# A nanobody interface with prophage PssSM-03

The target was prophage PssSM-03, of which this sequence may represent a single domain. The starting design was a 113-residue nanobody (VHH), numbered sequentially along its chain rather than by an antibody scheme. All structures and binding outcomes here were computed, and none was measured.

Target sequence: MSKAFDMELFLTGVLTGSHTTRQRHLRQAKAIQTAIADHWQRDNPWTWQKKHLTWFLNHHVNLHAESTRYYYLLTMHLVVLRLGKTWQFTIRQR

Starting design: QVQLVESGGGLVQPGRSLRLSCAASGYISSTSIMAWYRQAPGKQRELVASIVSEGLTIYADSVKGRFTISRDNGKNTVYLQMNSLKPEDTAVYYCNVPPGSYWGQGTQVTVSS

Predicted starting complex, target first:
């Protein structure tokens, strides 16, 4: 069975805000999951390392408008918060 | 609705330090993201740093290693320690609770000889 790890269940405790805001975060978290699974073959965020998220930030952020880039950064914060990690990231400003 | 008040800006010489503060009125969840942005004349506003919790931070490449964001949830306050200031850091600095649309007046930072 090739079903993806349940990102909605994973993020339940850290998602905040309106329904619309939570759904945006969930869509973006699933996009992060898909990208990491496609490139690194890891769809379970409990197996992710800092390098997987750093790769996503640096390879996908410049494909989006500035506002969308900021929302991906917020979503990344929530993923890392849920993982319980203390990772610092650097983003290239355009 | 949350009001945000920035303070701590000023005119300083290159290489000096400033510490910015942002006090929020109203409720802010301990899991909310708090962030600093800056805008120089004629430029778009850019993210400087963001924080959810101690140790979970993102920095702009241009300020890496020089600026440190921190947060005091007991006082609903976020800080930006700015070391080794450069003329290109000159801007109005704003804090925000993304993705919120509430922007304060900001605090001016001017770095010049």

The nanobody sat across a helix and a neighbouring strand of the target. Binder residues Gly55, Thr57, Tyr59 and Asp61, running from CDR2 into the framework, formed backbone hydrogen bonds with target Trp87, Phe89 and Ile91. Along the helix, CDR2 side chains met target Leu73, His77, Val80 and Leu81, while CDR1, CDR3 and framework Leu47 covered the stretch from target Tyr70 to Leu74. Each variant was a single mutation of the running best, initially this design.

## The face of the target helix

The first variant put threonine in place of Ile58, a CDR2 residue that lay against target Leu73, His77, Phe89 and Ile91. It was predicted to be the weaker binder, and the starting design stayed. No reliable pose emerged. Threonine is smaller and more polar than isoleucine, and probably filled this largely hydrophobic site less well.

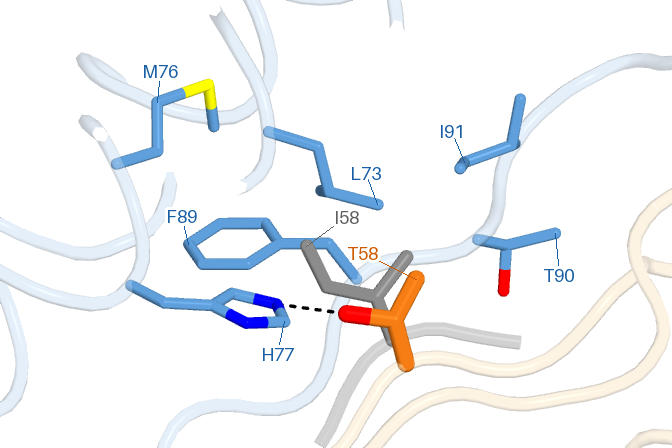
Threonine (new side chain, orange) in place of Ile58 (old side chain, gray), with target residues including Leu73, His77, Phe89 and Ile91 in blue. Dashes in these pictures mark polar contacts in a single prediction; some don't hold up in repeat predictions, and the text doesn't count them.

In CDR1, Ile33 rested on target Leu74 and His77. With tryptophan in its place, binding was expected to fall sharply, and the mutation was dropped. The complex could not be modelled with confidence, perhaps because the indole was too bulky for the space against the helix.

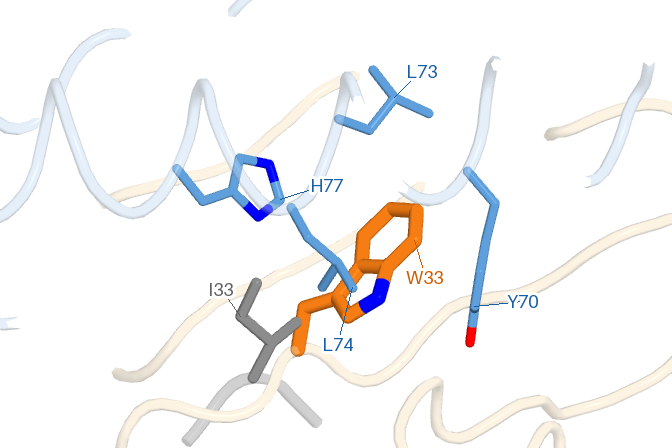
Tryptophan in place of Ile33, with target Tyr70, Leu73, Leu74 and His77.

Next came leucine in place of Ile51, a CDR2 residue that only grazed target His77. This lowered predicted affinity and was not kept. The pose was uncertain, and so slight an original contact does not explain the loss.

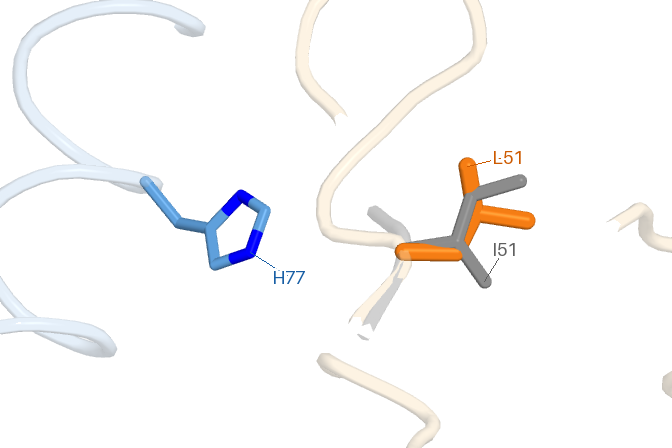
Leucine in place of Ile51, with target His77.

Proline in place of Ile51 altered the same marginal contact. This variant was also modelled as weaker than the starting design, again without a dependable pose. Together, the two results suggested that isoleucine supported the shape of CDR2 from within the nanobody.

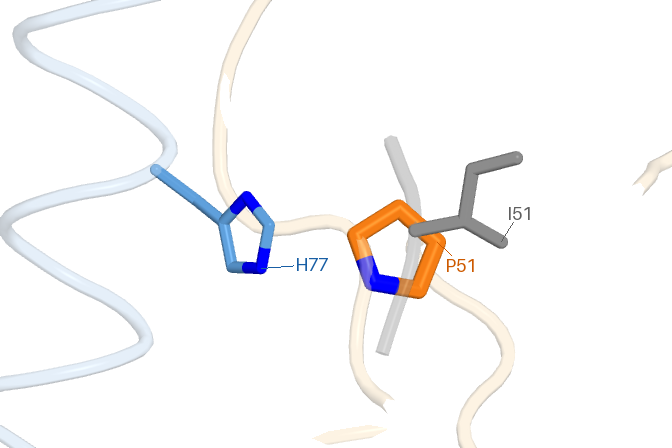
Proline in place of Ile51, with target His77.

## The loops around Tyr70 and His77

In CDR3, Pro98 sat against target Leu74. For glycine in place of Pro98, the model expected binding to rise substantially, and this variant became the running best. Gly98 itself only brushed target Tyr70, but the whole pose shifted. Binder Ile33 left target His77 and gained a backbone hydrogen bond to Tyr70, while binder Leu47 and Leu56 reached target Ile91 and Phe89, respectively. Removing the rigid proline ring probably let the nanobody settle into a better fit.

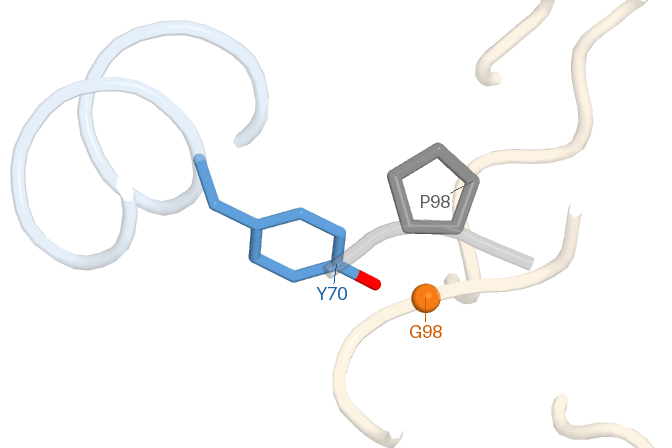
Glycine in place of Pro98, with target Tyr70.

Histidine was then tried in place of Val52, the CDR2 residue lying on target His77. It greatly lowered predicted affinity and was set aside. His52 touched target His77 and Leu81, but the pose moved again, and binder Ile33 lost its hydrogen bond to target Tyr70 and its packing with Tyr70 and Leu73. Although other contacts formed, the larger ring seemed to push the nanobody out of its favourable position.

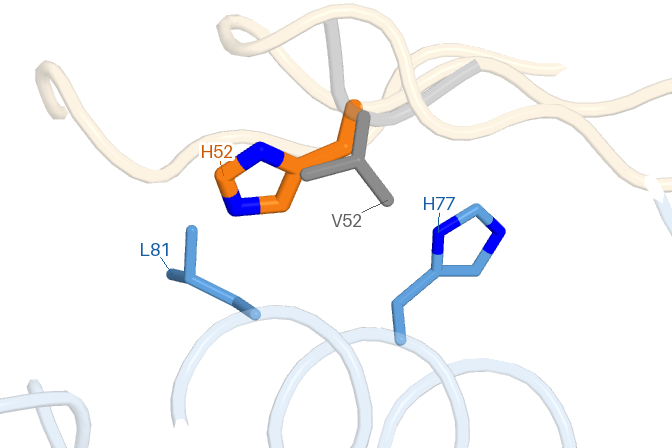
Histidine in place of Val52, with target His77 and Leu81.

Another variant had arginine in place of Leu56, which nestled from CDR2 against target Met76, His77 and Phe89. It was predicted to bind far more weakly than the running best and was discarded. No trustworthy pose was found. Burying a charge among these mostly nonpolar neighbours was likely costly.

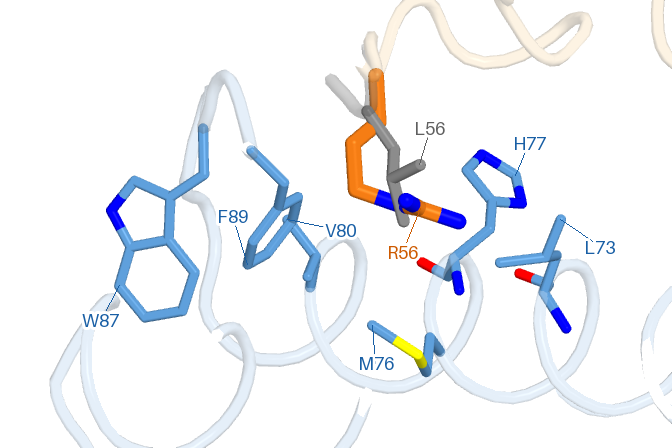
Arginine in place of Leu56, with target residues including Met76, His77 and Phe89.

Ser32 in CDR1 made only glancing contact with target Tyr70. With valine in its place, binding was expected to hold about level, so the running best was unchanged. Valine was just as peripheral, and the contact between binder Leu47 and target Ile91 disappeared without evident cost. This side chain appeared to contribute little.

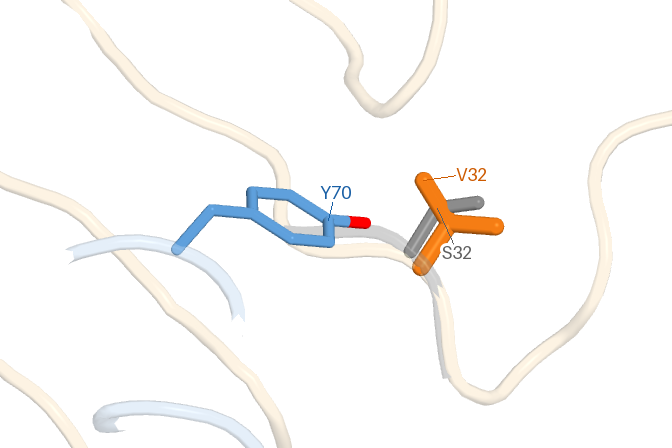
Valine in place of Ser32, with target Tyr70.

## The strand edge and the helix beside it

Tyrosine went in place of Thr57, the CDR2 residue whose backbone paired with target Trp87 and Phe89. The mutation cut predicted affinity severely and was not adopted. There was no convincing pose to inspect. Threonine's beta-branched side chain favours an extended backbone, and it may have held this pairing in a way the large ring could not.

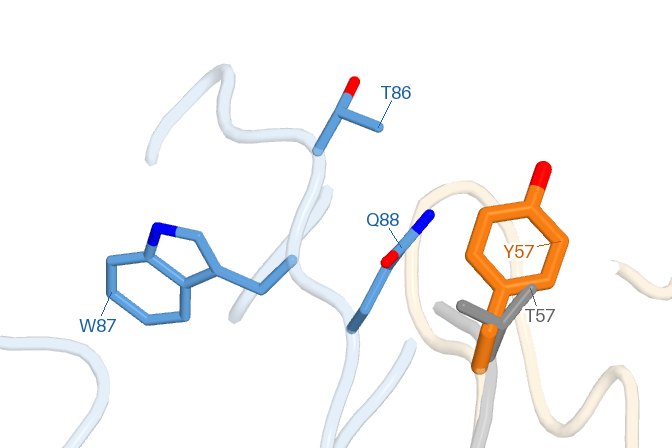
Tyrosine in place of Thr57, with target Thr86, Trp87 and Gln88.

The next variant carried glycine in place of Pro99, a CDR3 residue resting on target Tyr70. It was computed to be the weaker binder, so proline stayed. Gly99 only skimmed target Glu66 and Tyr70. Unlike its former neighbour at position 98, this proline apparently supplied useful packing, and perhaps useful stiffness.

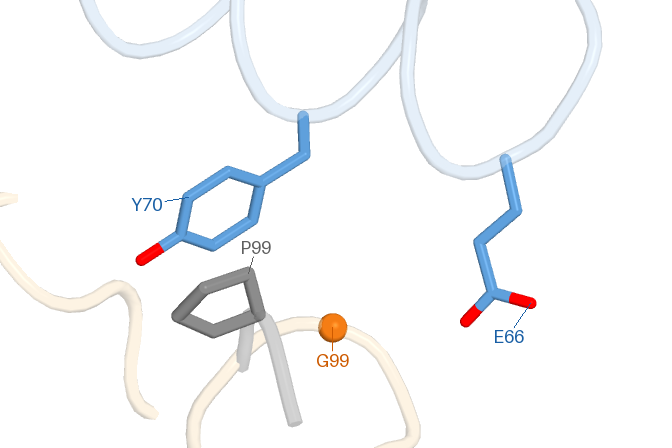
Glycine in place of Pro99, with target Glu66 and Tyr70.

Asparagine in place of Thr57 returned to the backbone pairing with target Trp87 and Phe89. Binding was expected to fall steeply, and threonine was retained. Asn57 touched target Gln88 and kept the hydrogen bond with Phe89, but lost the one with Trp87. Like the tyrosine result, this suggested that the side chain mattered even where the backbone made the contacts.

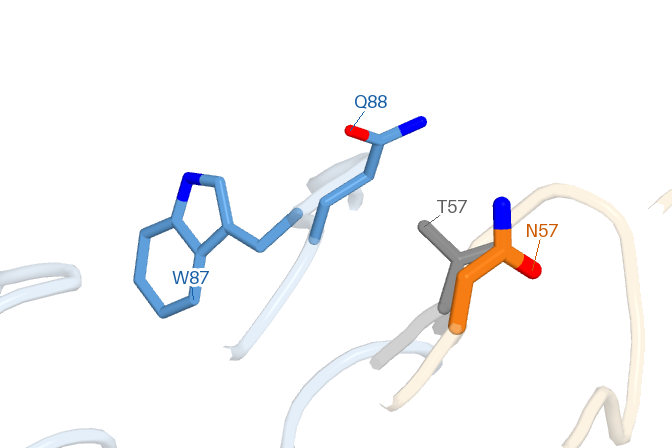
Asparagine in place of Thr57, with target Trp87 and Gln88.

By now, binder Ile33 lay against target Tyr70, Leu73 and Leu74, with its backbone hydrogen-bonded to Tyr70. Asparagine in its place lowered predicted affinity markedly and was rejected. The pose could not be established, but a polar amide was probably a poor partner for the two leucines.

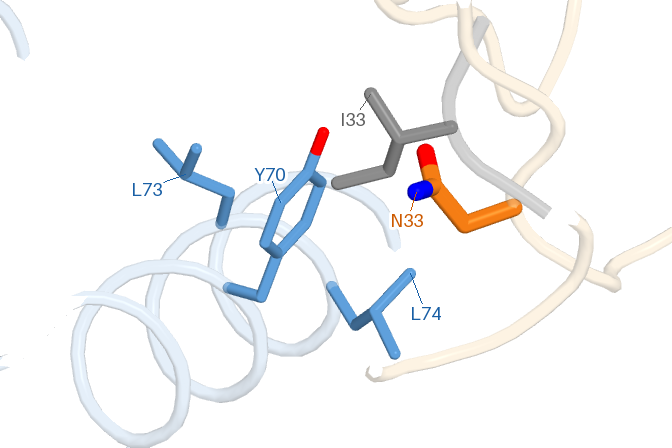
Asparagine in place of Ile33, with target Tyr70, Leu73 and Leu74.

A further variant placed proline in place of Gly55, whose backbone bonded from CDR2 to target Trp87. It was modelled as weaker than the running best and went no further. The hydrogen bond survived and Pro55 reached target His77, while binder Leu47 lost target Ile91. These contacts did not clearly explain the result; proline may have strained a turn that suited glycine.

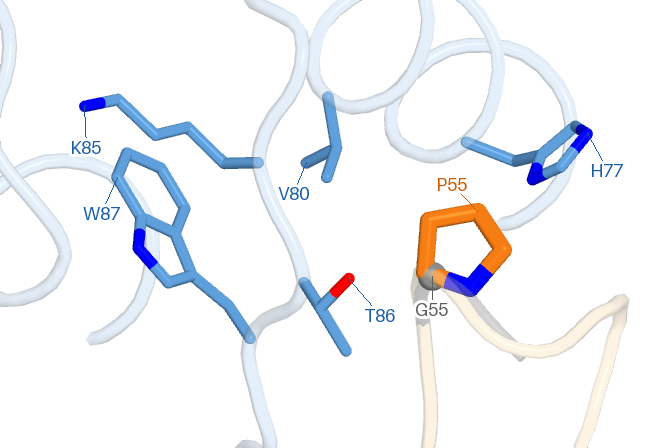
Proline in place of Gly55, with target residues including His77, Val80 and Trp87.

## The hydrophobic patch and its borders

Aspartate in place of Ile33 again changed the residue covering target Tyr70, Leu73 and Leu74. The model expected a large fall in binding, and the running best stood. No credible pose resulted. A carboxylate would presumably have had to shed water here with no positive charge to compensate.

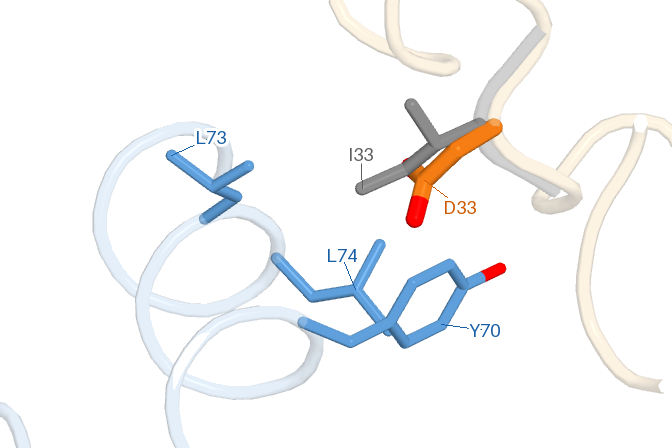
Aspartate in place of Ile33, with target Tyr70, Leu73 and Leu74.

Binder Ile58 now fitted against target Leu57, Leu73 and Ile91. Tryptophan in its place reduced predicted affinity heavily and was not carried forward. Its placement was uncertain. Taken with the earlier threonine variant, this pointed to a site that needed a nonpolar side chain but had limited room.

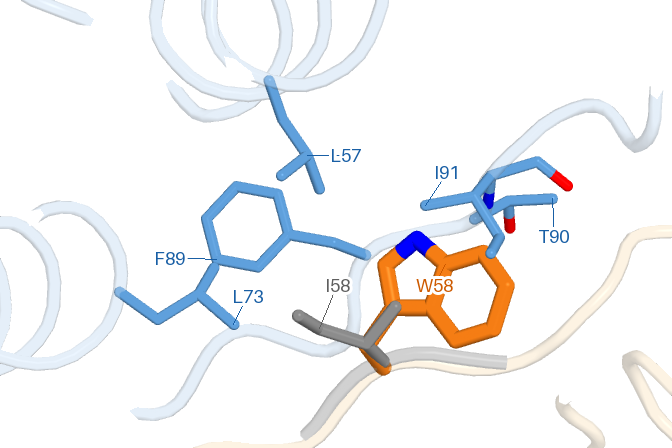
Tryptophan in place of Ile58, with target residues including Leu57, Leu73 and Ile91.

Methionine in place of Ile33 offered another side chain to target Tyr70, Leu73 and Leu74. The variant was predicted to be weaker and was not kept, though the loss was smaller than with asparagine or aspartate. Met33 still touched the same residues, but the backbone hydrogen bond to target Tyr70 was gone, as was binder Leu47's contact with target Ile91. Hydrophobicity apparently helped, while isoleucine's compact, branched shape fitted better.

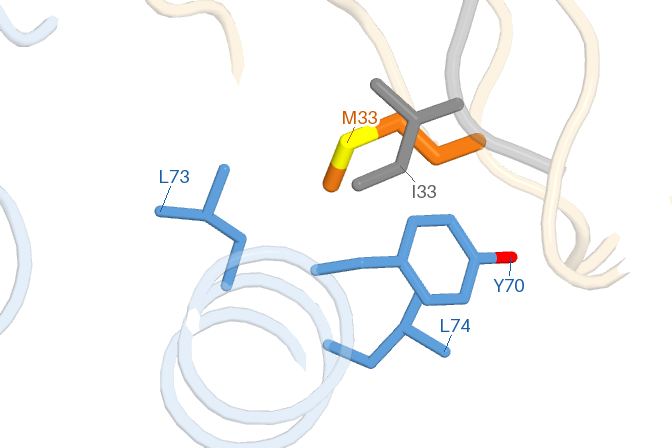
Methionine in place of Ile33, with target Tyr70, Leu73 and Leu74.

In CDR3, Gly98 had only a faint contact with target Tyr70. For asparagine in place of Gly98, binding was expected to rise, and the variant became the running best. Asn98 lay against target Glu66 and hydrogen-bonded to it. The backbone hydrogen bond to target Tyr70 passed from binder Ile33 to Thr31, which also met target Leu74. Asparagine probably added a polar anchor without restoring the constraint of the original proline.

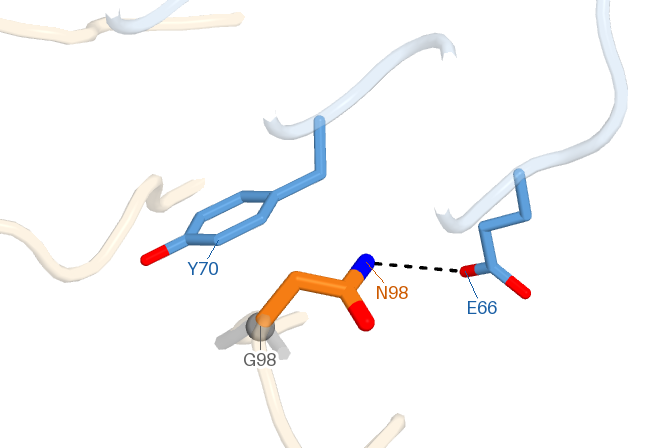
Asparagine in place of Gly98, with target Glu66 and Tyr70.

On that background, phenylalanine went in place of Leu56, which touched target Met76, His77 and Phe89. It raised predicted affinity and was adopted as the running best. Phe56 kept those contacts and extended to target Leu73, while framework Glu46 gained a contact with target Gln93. The aromatic ring likely filled the space between helix and strand more completely, without the charge that arginine had brought.

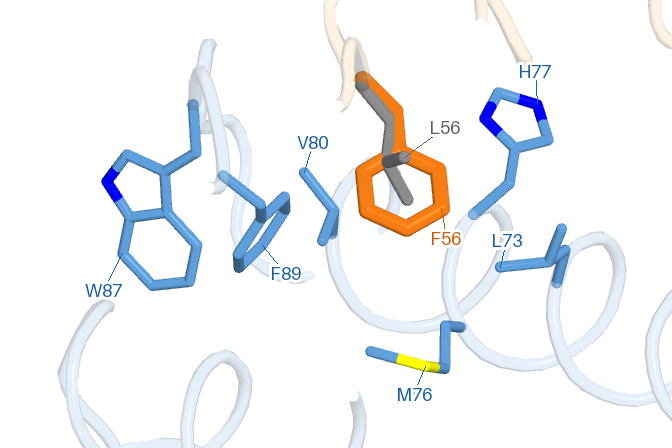
Phenylalanine in place of Leu56, with target residues including Leu73, Met76, His77 and Phe89.

## The resulting interface

The best design overall carried phenylalanine in place of Leu56 and asparagine in place of Pro98, the latter reached by way of glycine. It was predicted to bind far better than the starting design, and its interface was modelled with confidence.

Final design: QVQLVESGGGLVQPGRSLRLSCAASGYISSTSIMAWYRQAPGKQRELVASIVSEGFTIYADSVKGRFTISRDNGKNTVYLQMNSLKPEDTAVYYCNVNPGSYWGQGTQVTVSS

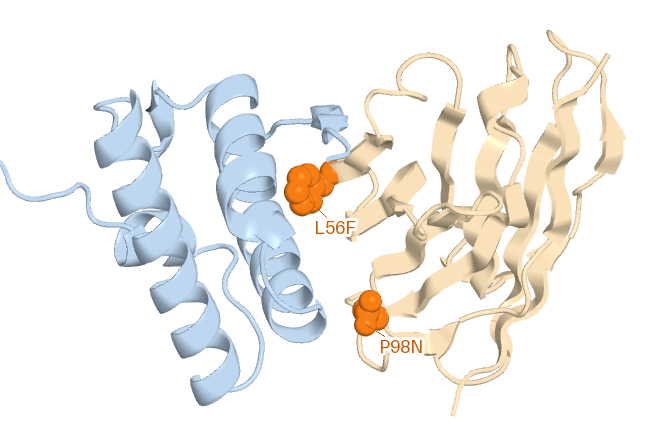
The final complex, with the target in pale blue, the binder in pale orange and the side chains that differ from the start as orange spheres.

Against this target, the predictions favoured backbone pairing with the strand at Trp87, Phe89 and Ile91, supplied by binder residues 55, 57, 59 and 61. Glycine was preferred at binder position 55 and threonine at 57. Beside that pairing, they favoured hydrophobic side chains sized to each site: phenylalanine at 56 against target Leu73, Met76, His77 and Phe89, isoleucine at 58 against target Leu57, Leu73 and Ile91, and isoleucine at 33 against target Tyr70, Leu73 and Leu74. In CDR3, they favoured asparagine at 98 to bond with target Glu66 and proline at 99 to cover target Tyr70.

They disfavoured the polar or charged replacements tried at binder positions 33, 56 and 58, bulky rings at 33, 52, 57 and 58, and proline at 51, 55 and 98. Binder Ile51 also appeared worth preserving, despite having almost no contact with the target.